Designing a minibinder against an RNA 2',3'-cyclic phosphodiesterase

This site on the RNA 2',3'-cyclic phosphodiesterase from Methanocella mixes arginines and lysines with aromatic rings and polar loops. A binder has to cover the nonpolar surfaces while offering partners to the charged and polar groups that it shields from water. All structures and binding effects described here come from computation, and none has been measured in a laboratory.

Target sequence: MIRAFISVNLTPGIRQKIGEAERDFDMKGIKLVEPSLIHVTLKFLGNIEEAKVGEIEAALKKVSVRPFKARMRSLGGFPNPRNPRVIWVGAEGDFAELNKQVEALMEEIGFPREGRFQPHVTIGRVKFPTPEQKQDLPGLFEKYKDFDAGEMTVDSIHLMKSTLSPKGPRYDVLKEIPLAR

Starting binder sequence: MSEEDRRANREFVERVRRALEAVRDELSPEEREVALLMLKYLESNYLGPKARVDEEKLERFFASPATDEFLENAGSGRASDAELARLLRRGLA

Folding the sequences together gives this model.
């Protein structure tokens, strides 16, 4: 059994821009995501048998979305930016149609549909709240209200393996699936 | 705090509550104690009223990477209730 998810991986330039902004969020109780690990998750697959990887790849190759431009901008938080558990950068572009097709194709091979999709790039997680966060986070979100990490072409999706450890996640690309041309 | 924030808080806590109910009977007594304390903590922090919570008992749970996935998926609304329940159980182990 392996833990898997489907993602759009980011270009080095966008990772660098996000990494620069991340440093301002380096404070007690916040765990930042290493810039090399940031991505847009399309669908979490959970635990899968390794034998299923080929079937998943075959289904994902049926995605008919053509390459599109995306822009990574704005900072926010889940459940909300004033008291976040997760700090993120917004992902703009035709992710809704891509996610809709991925959901439908994955449902055909046994992965339940999920109800809500808000494309984003996680950059940090609040492990525990602190008074400093309450004092400083609102100003940081205001400082970065017009944050823009730039544009990229989304031309592939990736089947990813996640390995959880006490030091955090490690990600491996199981399959890269080019979007239709 | 905006009404949009209050709605997001309610949805988040409700997803956590449903995940707990889905695995409740599979949890050991110790795991159930931590899970109920976690829910009380999140209710107090996001909904109110404020409640005294022994946060030391939650330290291991909140340090777990599985908990990170659980909270992100609950906050974004992305995962099904069944997937959230599985993540919660892993975070409690």

The binder is a helical protein of 93 residues. Each mutant is made from the running best, initially the starting design, and compared with it. Every swap is in the binder.

1. The first mutant changes serine 76 to aspartate in helix 4, where the serine rests against target Phe78. The prediction lists the effect on binding as strongly unfavorable. Asp76 still meets that ring and also reaches target His120, but holding a carboxylate against an aromatic face probably costs more in lost hydration than it returns. Serine stays.

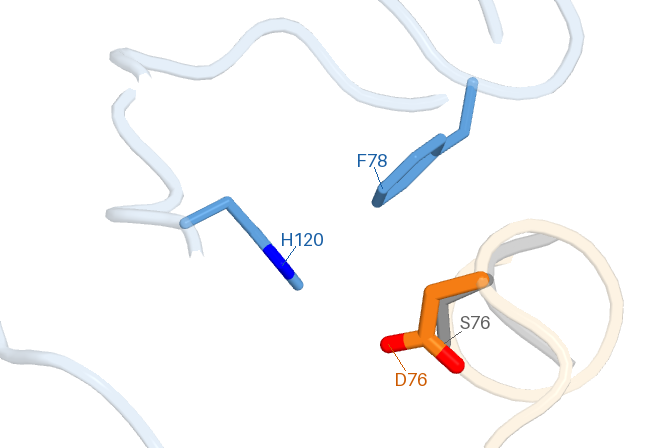
Serine 76 to aspartate beside target Phe78 and His120, with the old side chain gray, the new one orange and target residues blue. Each close-up shows one of several predicted models, with close polar atoms joined by dashes; the discussion ignores those that don't recur across predictions.

2. Next comes leucine 87 to tyrosine in helix 5, where the leucine has no consistent contact with the target. Relative to the running best, this swap is predicted to be neutral for binding. Tyr87 only grazes target Phe44, apparently too lightly to matter, and leucine is retained.

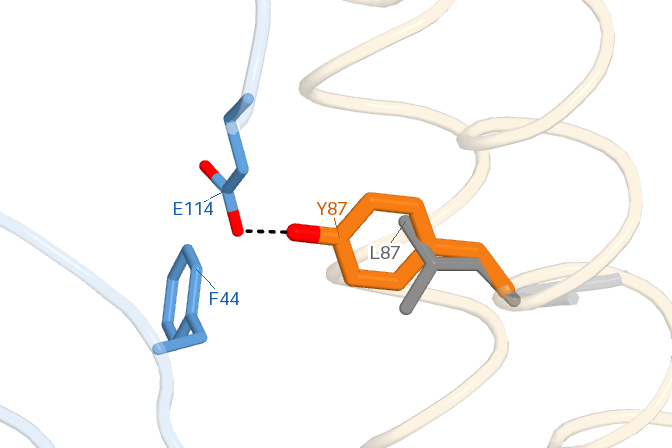
Leucine 87 to tyrosine near target Phe44 and Glu114, with the old binder overlaid on the new pose.

3. Glycine 75 to alanine alters a helix 4 residue that just brushes target Phe78. In this mutant, interaction with the target is expected to be favored. Ala75 sits against target Phe78 and Pro79. Its methyl group plausibly fills a small nonpolar gap, and alanine also suits a helix better than glycine does. This becomes the running best.

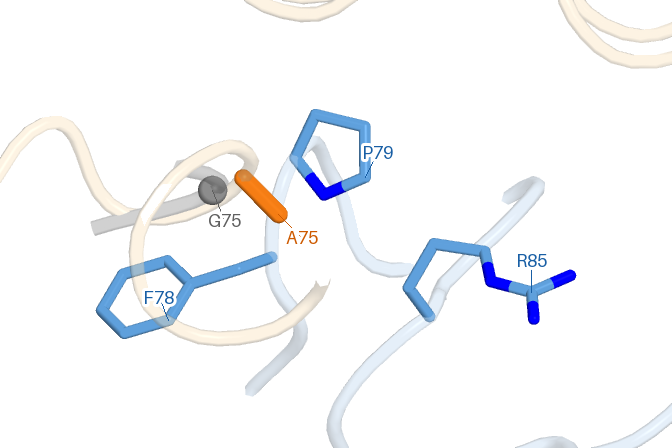
Glycine 75 to alanine with target Phe78, Pro79 and Arg85.

4. Glutamate 83 to asparagine replaces a helix 5 residue in faint contact with target Gly46. The computed effect on binding is favorable. Binder Asn83 lies against target Glu114 and hydrogen-bonds to it, while binder Arg78 gains hydrogen bonds to the target's Asn99 and Leu42 backbone. A neutral amide is probably a better neighbor for target Glu114 than another acid. The swap is carried forward.

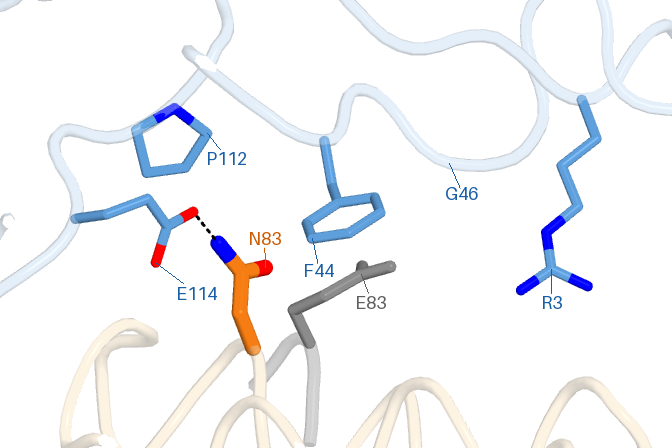
Glutamate 83 to asparagine among target Arg3, Phe44, Gly46, Pro112 and Glu114.

5. Aspartate 5 to glutamate lengthens a helix 1 side chain that touches target Asn80 and forms a salt bridge with target Arg82. The swap is predicted to be detrimental to binding. Glu5 keeps both partners, but binder Glu72 loses its packing against target Thr122. The extra length may nudge the binder out of place elsewhere, and aspartate stays.

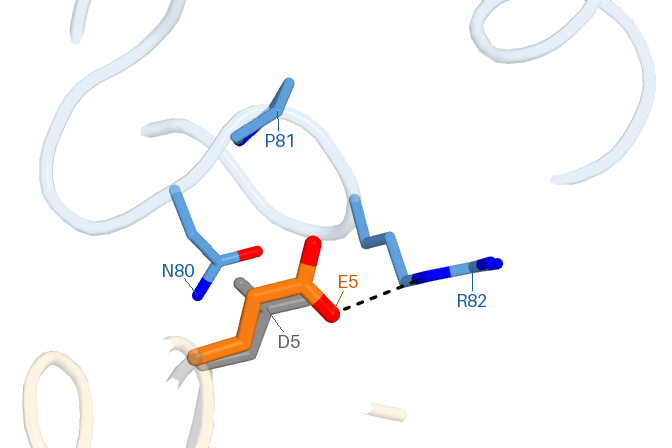
Aspartate 5 to glutamate beside target Asn80, Pro81 and Arg82.

6. Leucine 87 to tyrosine returns, now alongside binder Ala75 and Asn83, with the leucine still lacking a stable target contact. Modelled interaction with the target is essentially unaffected. This time Tyr87 lies against target Phe44 and forms hydrogen bonds with the target's Arg3, Glu114 and Phe44 backbone. Binder Tyr46 and Ala75, however, stop packing against target Arg85, so gains and losses may cancel. The swap is not kept.

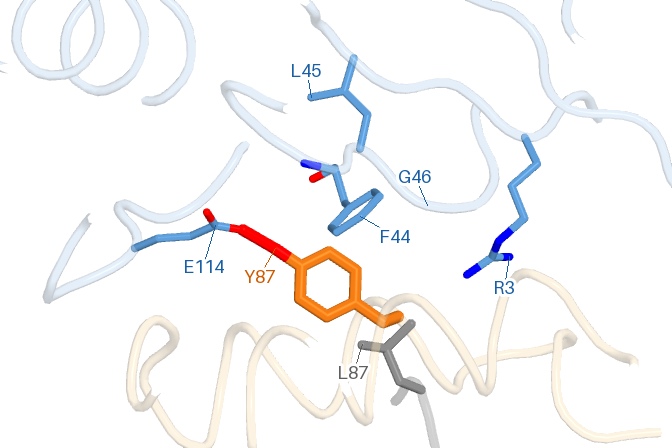
Leucine 87 to tyrosine with target Arg3, Phe44, Leu45, Gly46 and Glu114.

7. Glutamate 72 to alanine is a swap in helix 4. On the target, the glutamate touches Val86, hydrogen-bonds to His120 and Thr122, and pairs with the charge of Arg125. The prediction rates the effect on binding as strongly unfavorable. The binder shifts, and Ala72 meets target Phe78 and Phe117 instead. The carboxylate's polar network appears to hold the binder in position, which a methyl group cannot do. Glutamate remains.

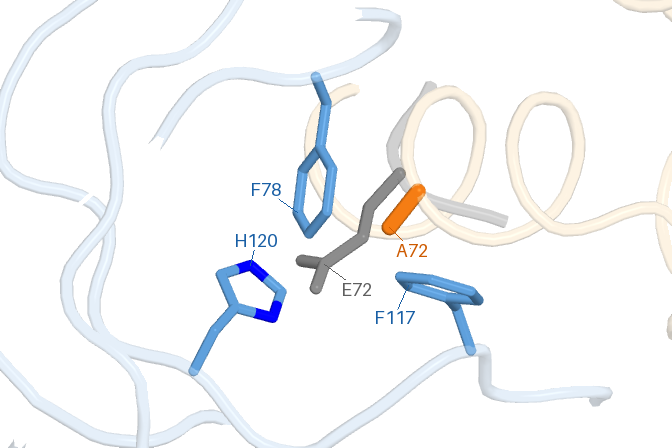
Glutamate 72 to alanine near target Phe78, Phe117 and His120, with the old binder overlaid on the new pose.

8. Aspartate 5 to glutamine revisits the helix 1 contact with target Asn80 and Arg82. Relative to the running best, the swap is expected to harm binding. Gln5 touches both residues but forms no salt bridge. Since glutamate keeps the charge and also falls behind, added length is a plausible shared cause. Aspartate is retained.

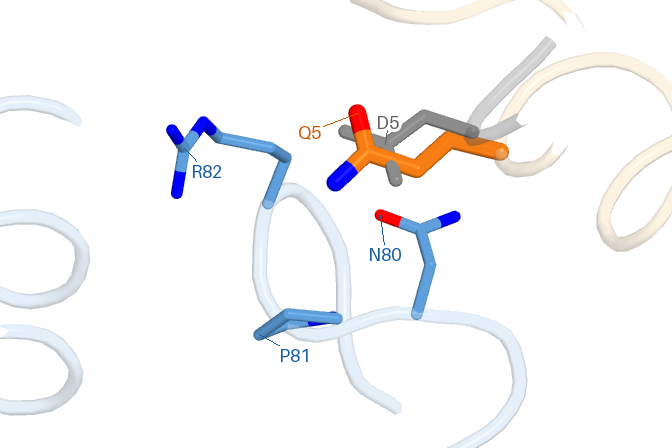
Aspartate 5 to glutamine beside target Asn80, Pro81 and Arg82.

9. Arginine 78 to tyrosine changes the loop after helix 4. On the target, the arginine forms a salt bridge with Glu103, hydrogen-bonds to Asn99 and the Leu42 and Gly115 backbones, and touches Glu114 and Phe117. In this mutant, interaction is predicted to be disfavored. Tyr78 adds packing against target Lys43 and Phe44, but loses the Asn99 bond and offers Glu103 only a hydrogen bond. The bulky, rigid ring may fit this polar recess poorly, and it is not adopted.

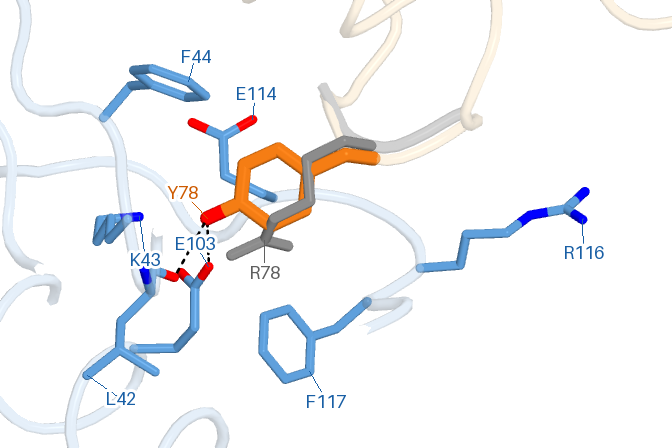
Arginine 78 to tyrosine among target Leu42, Lys43, Phe44, Glu103, Glu114 and Phe117.

10. Glutamate 69 to histidine replaces a helix 4 residue that forms a salt bridge with target Arg3. The computed effect on binding is unfavorable. His69 leans on target Phe44 instead, and this ring contact seems a poor exchange for the charge pair. Glutamate stays.

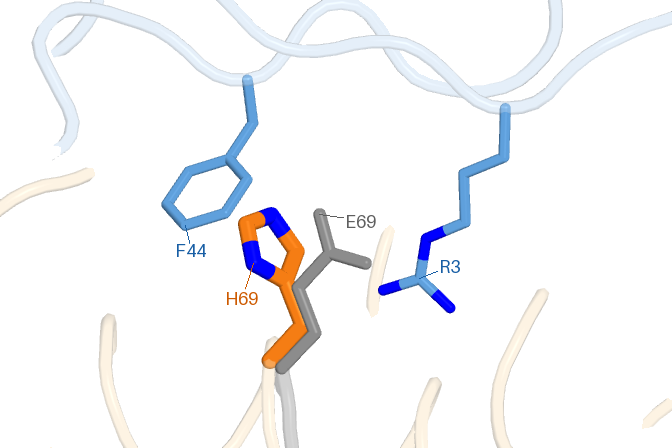
Glutamate 69 to histidine with target Arg3 and Phe44.

11. This mutant combines arginine 78 to histidine with leucine 87 to tyrosine. The arginine reaches target Leu42, Asn99 and Glu103, while the leucine has no regular partner. Together the swaps are predicted to be neutral for binding. His78 gives up those contacts and lies along target Glu114, Arg116 and Phe117, and Tyr87 hydrogen-bonds to the target's Glu114 and Phe44 backbone. The arginine's network thus looks replaceable, at least in this combination. Neither swap is kept.

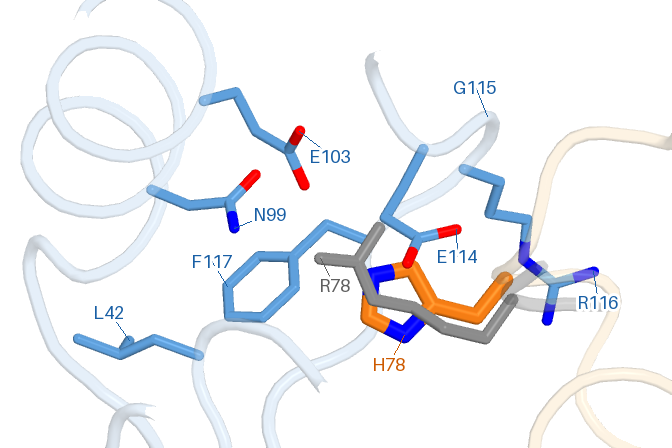
Arginine 78 to histidine among target Leu42, Asn99, Glu103, Glu114, Arg116 and Phe117.

12. Methionine 1 to tyrosine alters the binder's N-terminus, which skims target Arg82. Interaction with the target is expected to be disfavored. Tyr1 contacts target Arg82 and hydrogen-bonds to target Asn83, but binder Arg78 loses its links to target Leu42, Asn99 and Glu103. A local gain may be disturbing the fit farther away, and methionine remains.

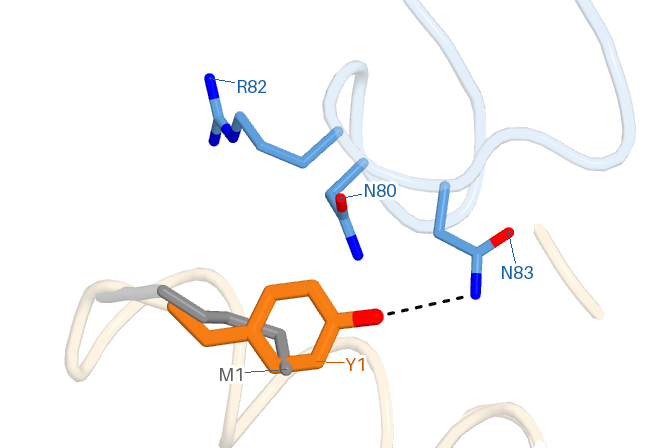
Methionine 1 to tyrosine beside target Asn80, Arg82 and Asn83.

13. Asparagine 73 to leucine, in helix 4, is paired with arginine 78 to histidine. The asparagine lightly touches target Phe44, and the arginine holds its polar contacts around target Glu103. The prediction lists the joint effect on binding as favorable. Leu73 only brushes target Phe44 and Glu114, while His78 rests against target Arg116 and hydrogen-bonds to target Gln118. Binder Tyr46 gains hydrogen bonds to the target backbone, and binder Glu55 pairs with target Lys28. Those distant gains also occur in neutral mutants, so the contacts do not fully explain the result, and neither swap can be credited alone. Both join the running best.

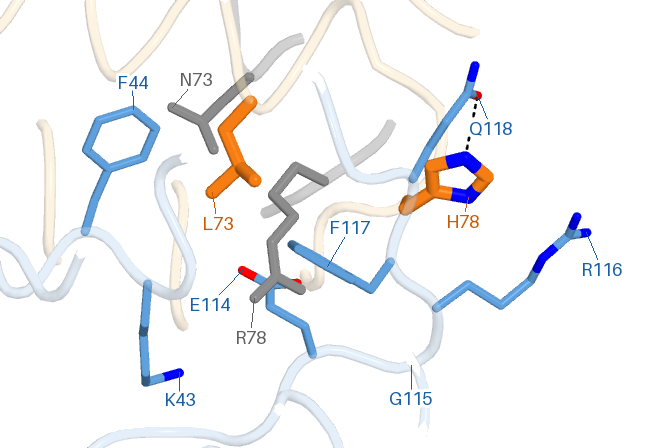
Arginine 78 to histidine and asparagine 73 to leucine near target Phe44, Glu114, Arg116 and Gln118.

14. Aspartate 5 to lysine comes with aspartate 68 to tyrosine. Binder Asp5 touches target Asn80, and binder Asp68, in helix 4, forms salt bridges with target Arg85, Arg125 and Lys127. The pair is predicted to be highly detrimental to binding. The mutant cannot be placed reliably on the target, so its contacts are unknown. Removing acids and adding a lysine near a basic surface is a plausible cause, though each swap's share is unclear. Both are discarded.

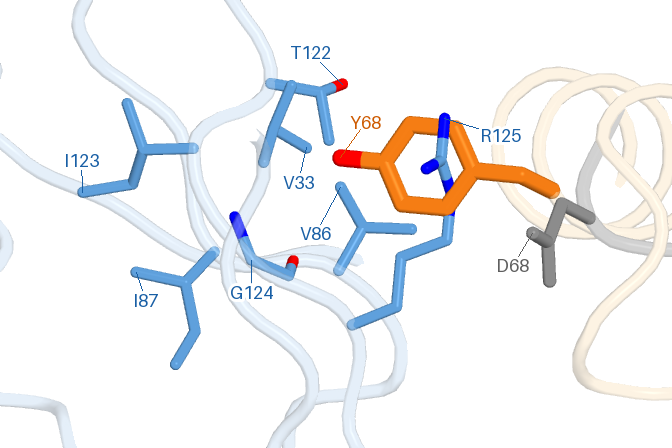
Aspartate 68 to tyrosine, overlaid on the earlier design's pose, near target Val33, Val86, Thr122 and Arg125.

15. Serine 76 to aspartate is combined with arginine 86 to glutamine. The serine touches target Phe78. The arginine, in helix 5, sits near the like charge of target Lys43, hydrogen-bonds to the target backbone at Phe44 and Leu45, and lies against target Phe111 and Pro112. Modelled interaction is strongly disfavored. The binder shifts, Asp76 stays against Phe78, and Gln86 has no lasting contact. Because Asp76 alone causes a large setback in an earlier design, the glutamine's own cost is uncertain. Neither is kept.

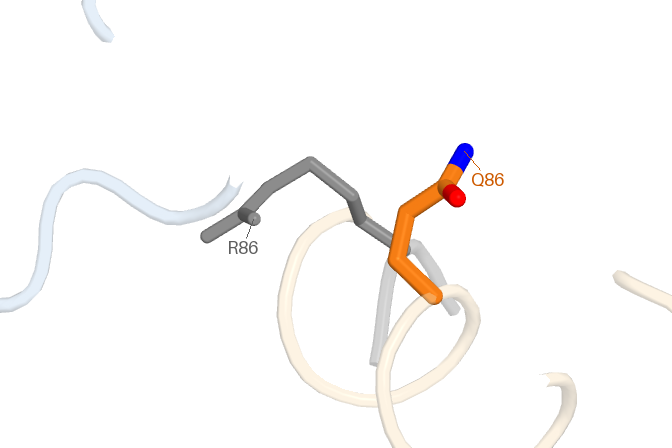
Arginine 86 to glutamine, with the old binder overlaid on the new pose.

16. Leucine 87 to aspartate changes a residue that, in the current running best, rests on target Phe44 and makes a backbone hydrogen bond to target Arg3. The computed effect on binding is unfavorable. Asp87 holds neither contact. Since tyrosine is tolerated here in earlier designs, the position probably prefers a sizeable nonpolar surface to a short, charged group. Leucine stays.

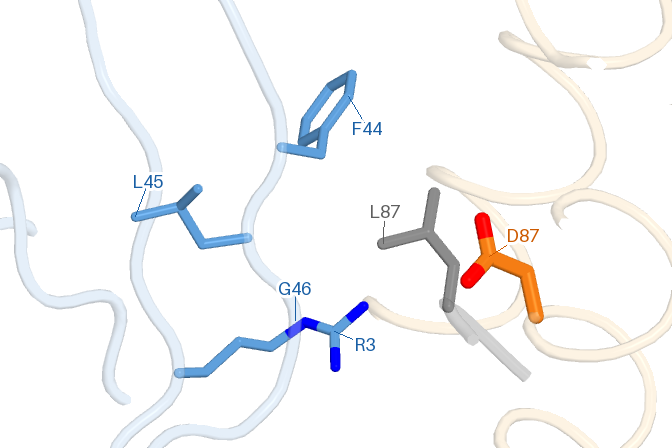
Leucine 87 to aspartate with target Arg3, Phe44, Leu45 and Gly46.

17. Aspartate 68 to glutamine puts an amide in place of the acid that pairs with target Arg85, Arg125 and Lys127. Relative to the running best, this is predicted to be detrimental to binding. Gln68 still touches target Arg125, but the salt bridges disappear, which suggests that negative charge matters at this position. Aspartate is retained.

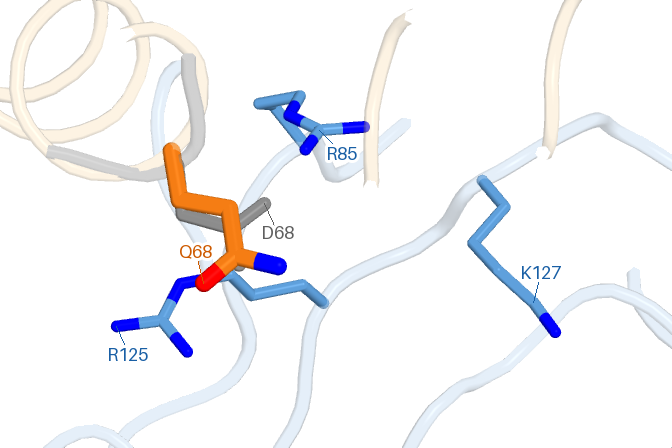
Aspartate 68 to glutamine with target Arg85, Arg125 and Lys127.

The overall best is mutant 13, which carries glycine 75 to alanine, glutamate 83 to asparagine, asparagine 73 to leucine and arginine 78 to histidine. It is predicted to bind far better than the starting design, and its interface is modelled with confidence.

Final binder sequence: MSEEDRRANREFVERVRRALEAVRDELSPEEREVALLMLKYLESNYLGPKARVDEEKLERFFASPATDEFLELAASGHASDANLARLLRRGLA

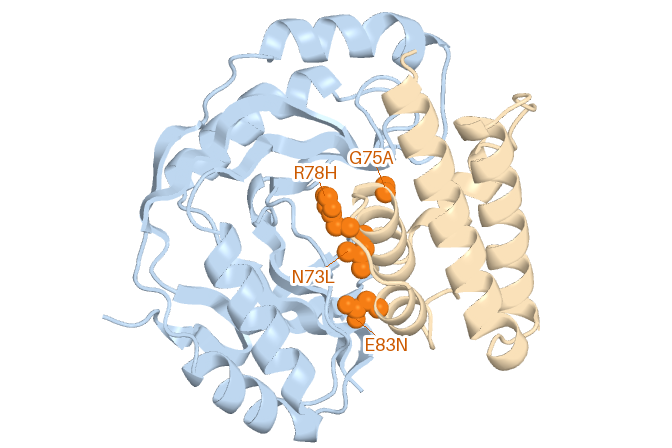
The final complex, with the target pale blue, the binder pale orange and side chains that differ from the start shown as orange spheres.

The predictions favor a binder whose helix 4 presents acids to the target's basic residues: Asp68 to target Arg85, Arg125 and Lys127, Glu69 to target Arg3, and especially Glu72 to target Arg125 and the neighboring His120 and Thr122. Beside target Phe78, they favor small, uncharged side chains, with alanine at binder position 75 and serine at 76.

Around this core, the preferred binder has a short acid at position 5, a neutral amide at 83 facing target Glu114, and leucine at 87 against target Phe44, where tyrosine brings no advantage. Binder Leu73 and His78 are supported as a pair. Binder Arg86 is reasonable to keep, although its contribution is never isolated, as are the untested contacts of binder Phe12 and Tyr46 with target Pro79.

The predictions argue against neutralizing the helix 4 acids, placing aspartate at 76 or 87, lengthening residue 5, or putting tyrosine at 1 or 78. They also favor judging each swap across the whole interface, because new contacts in one place often come with losses in another.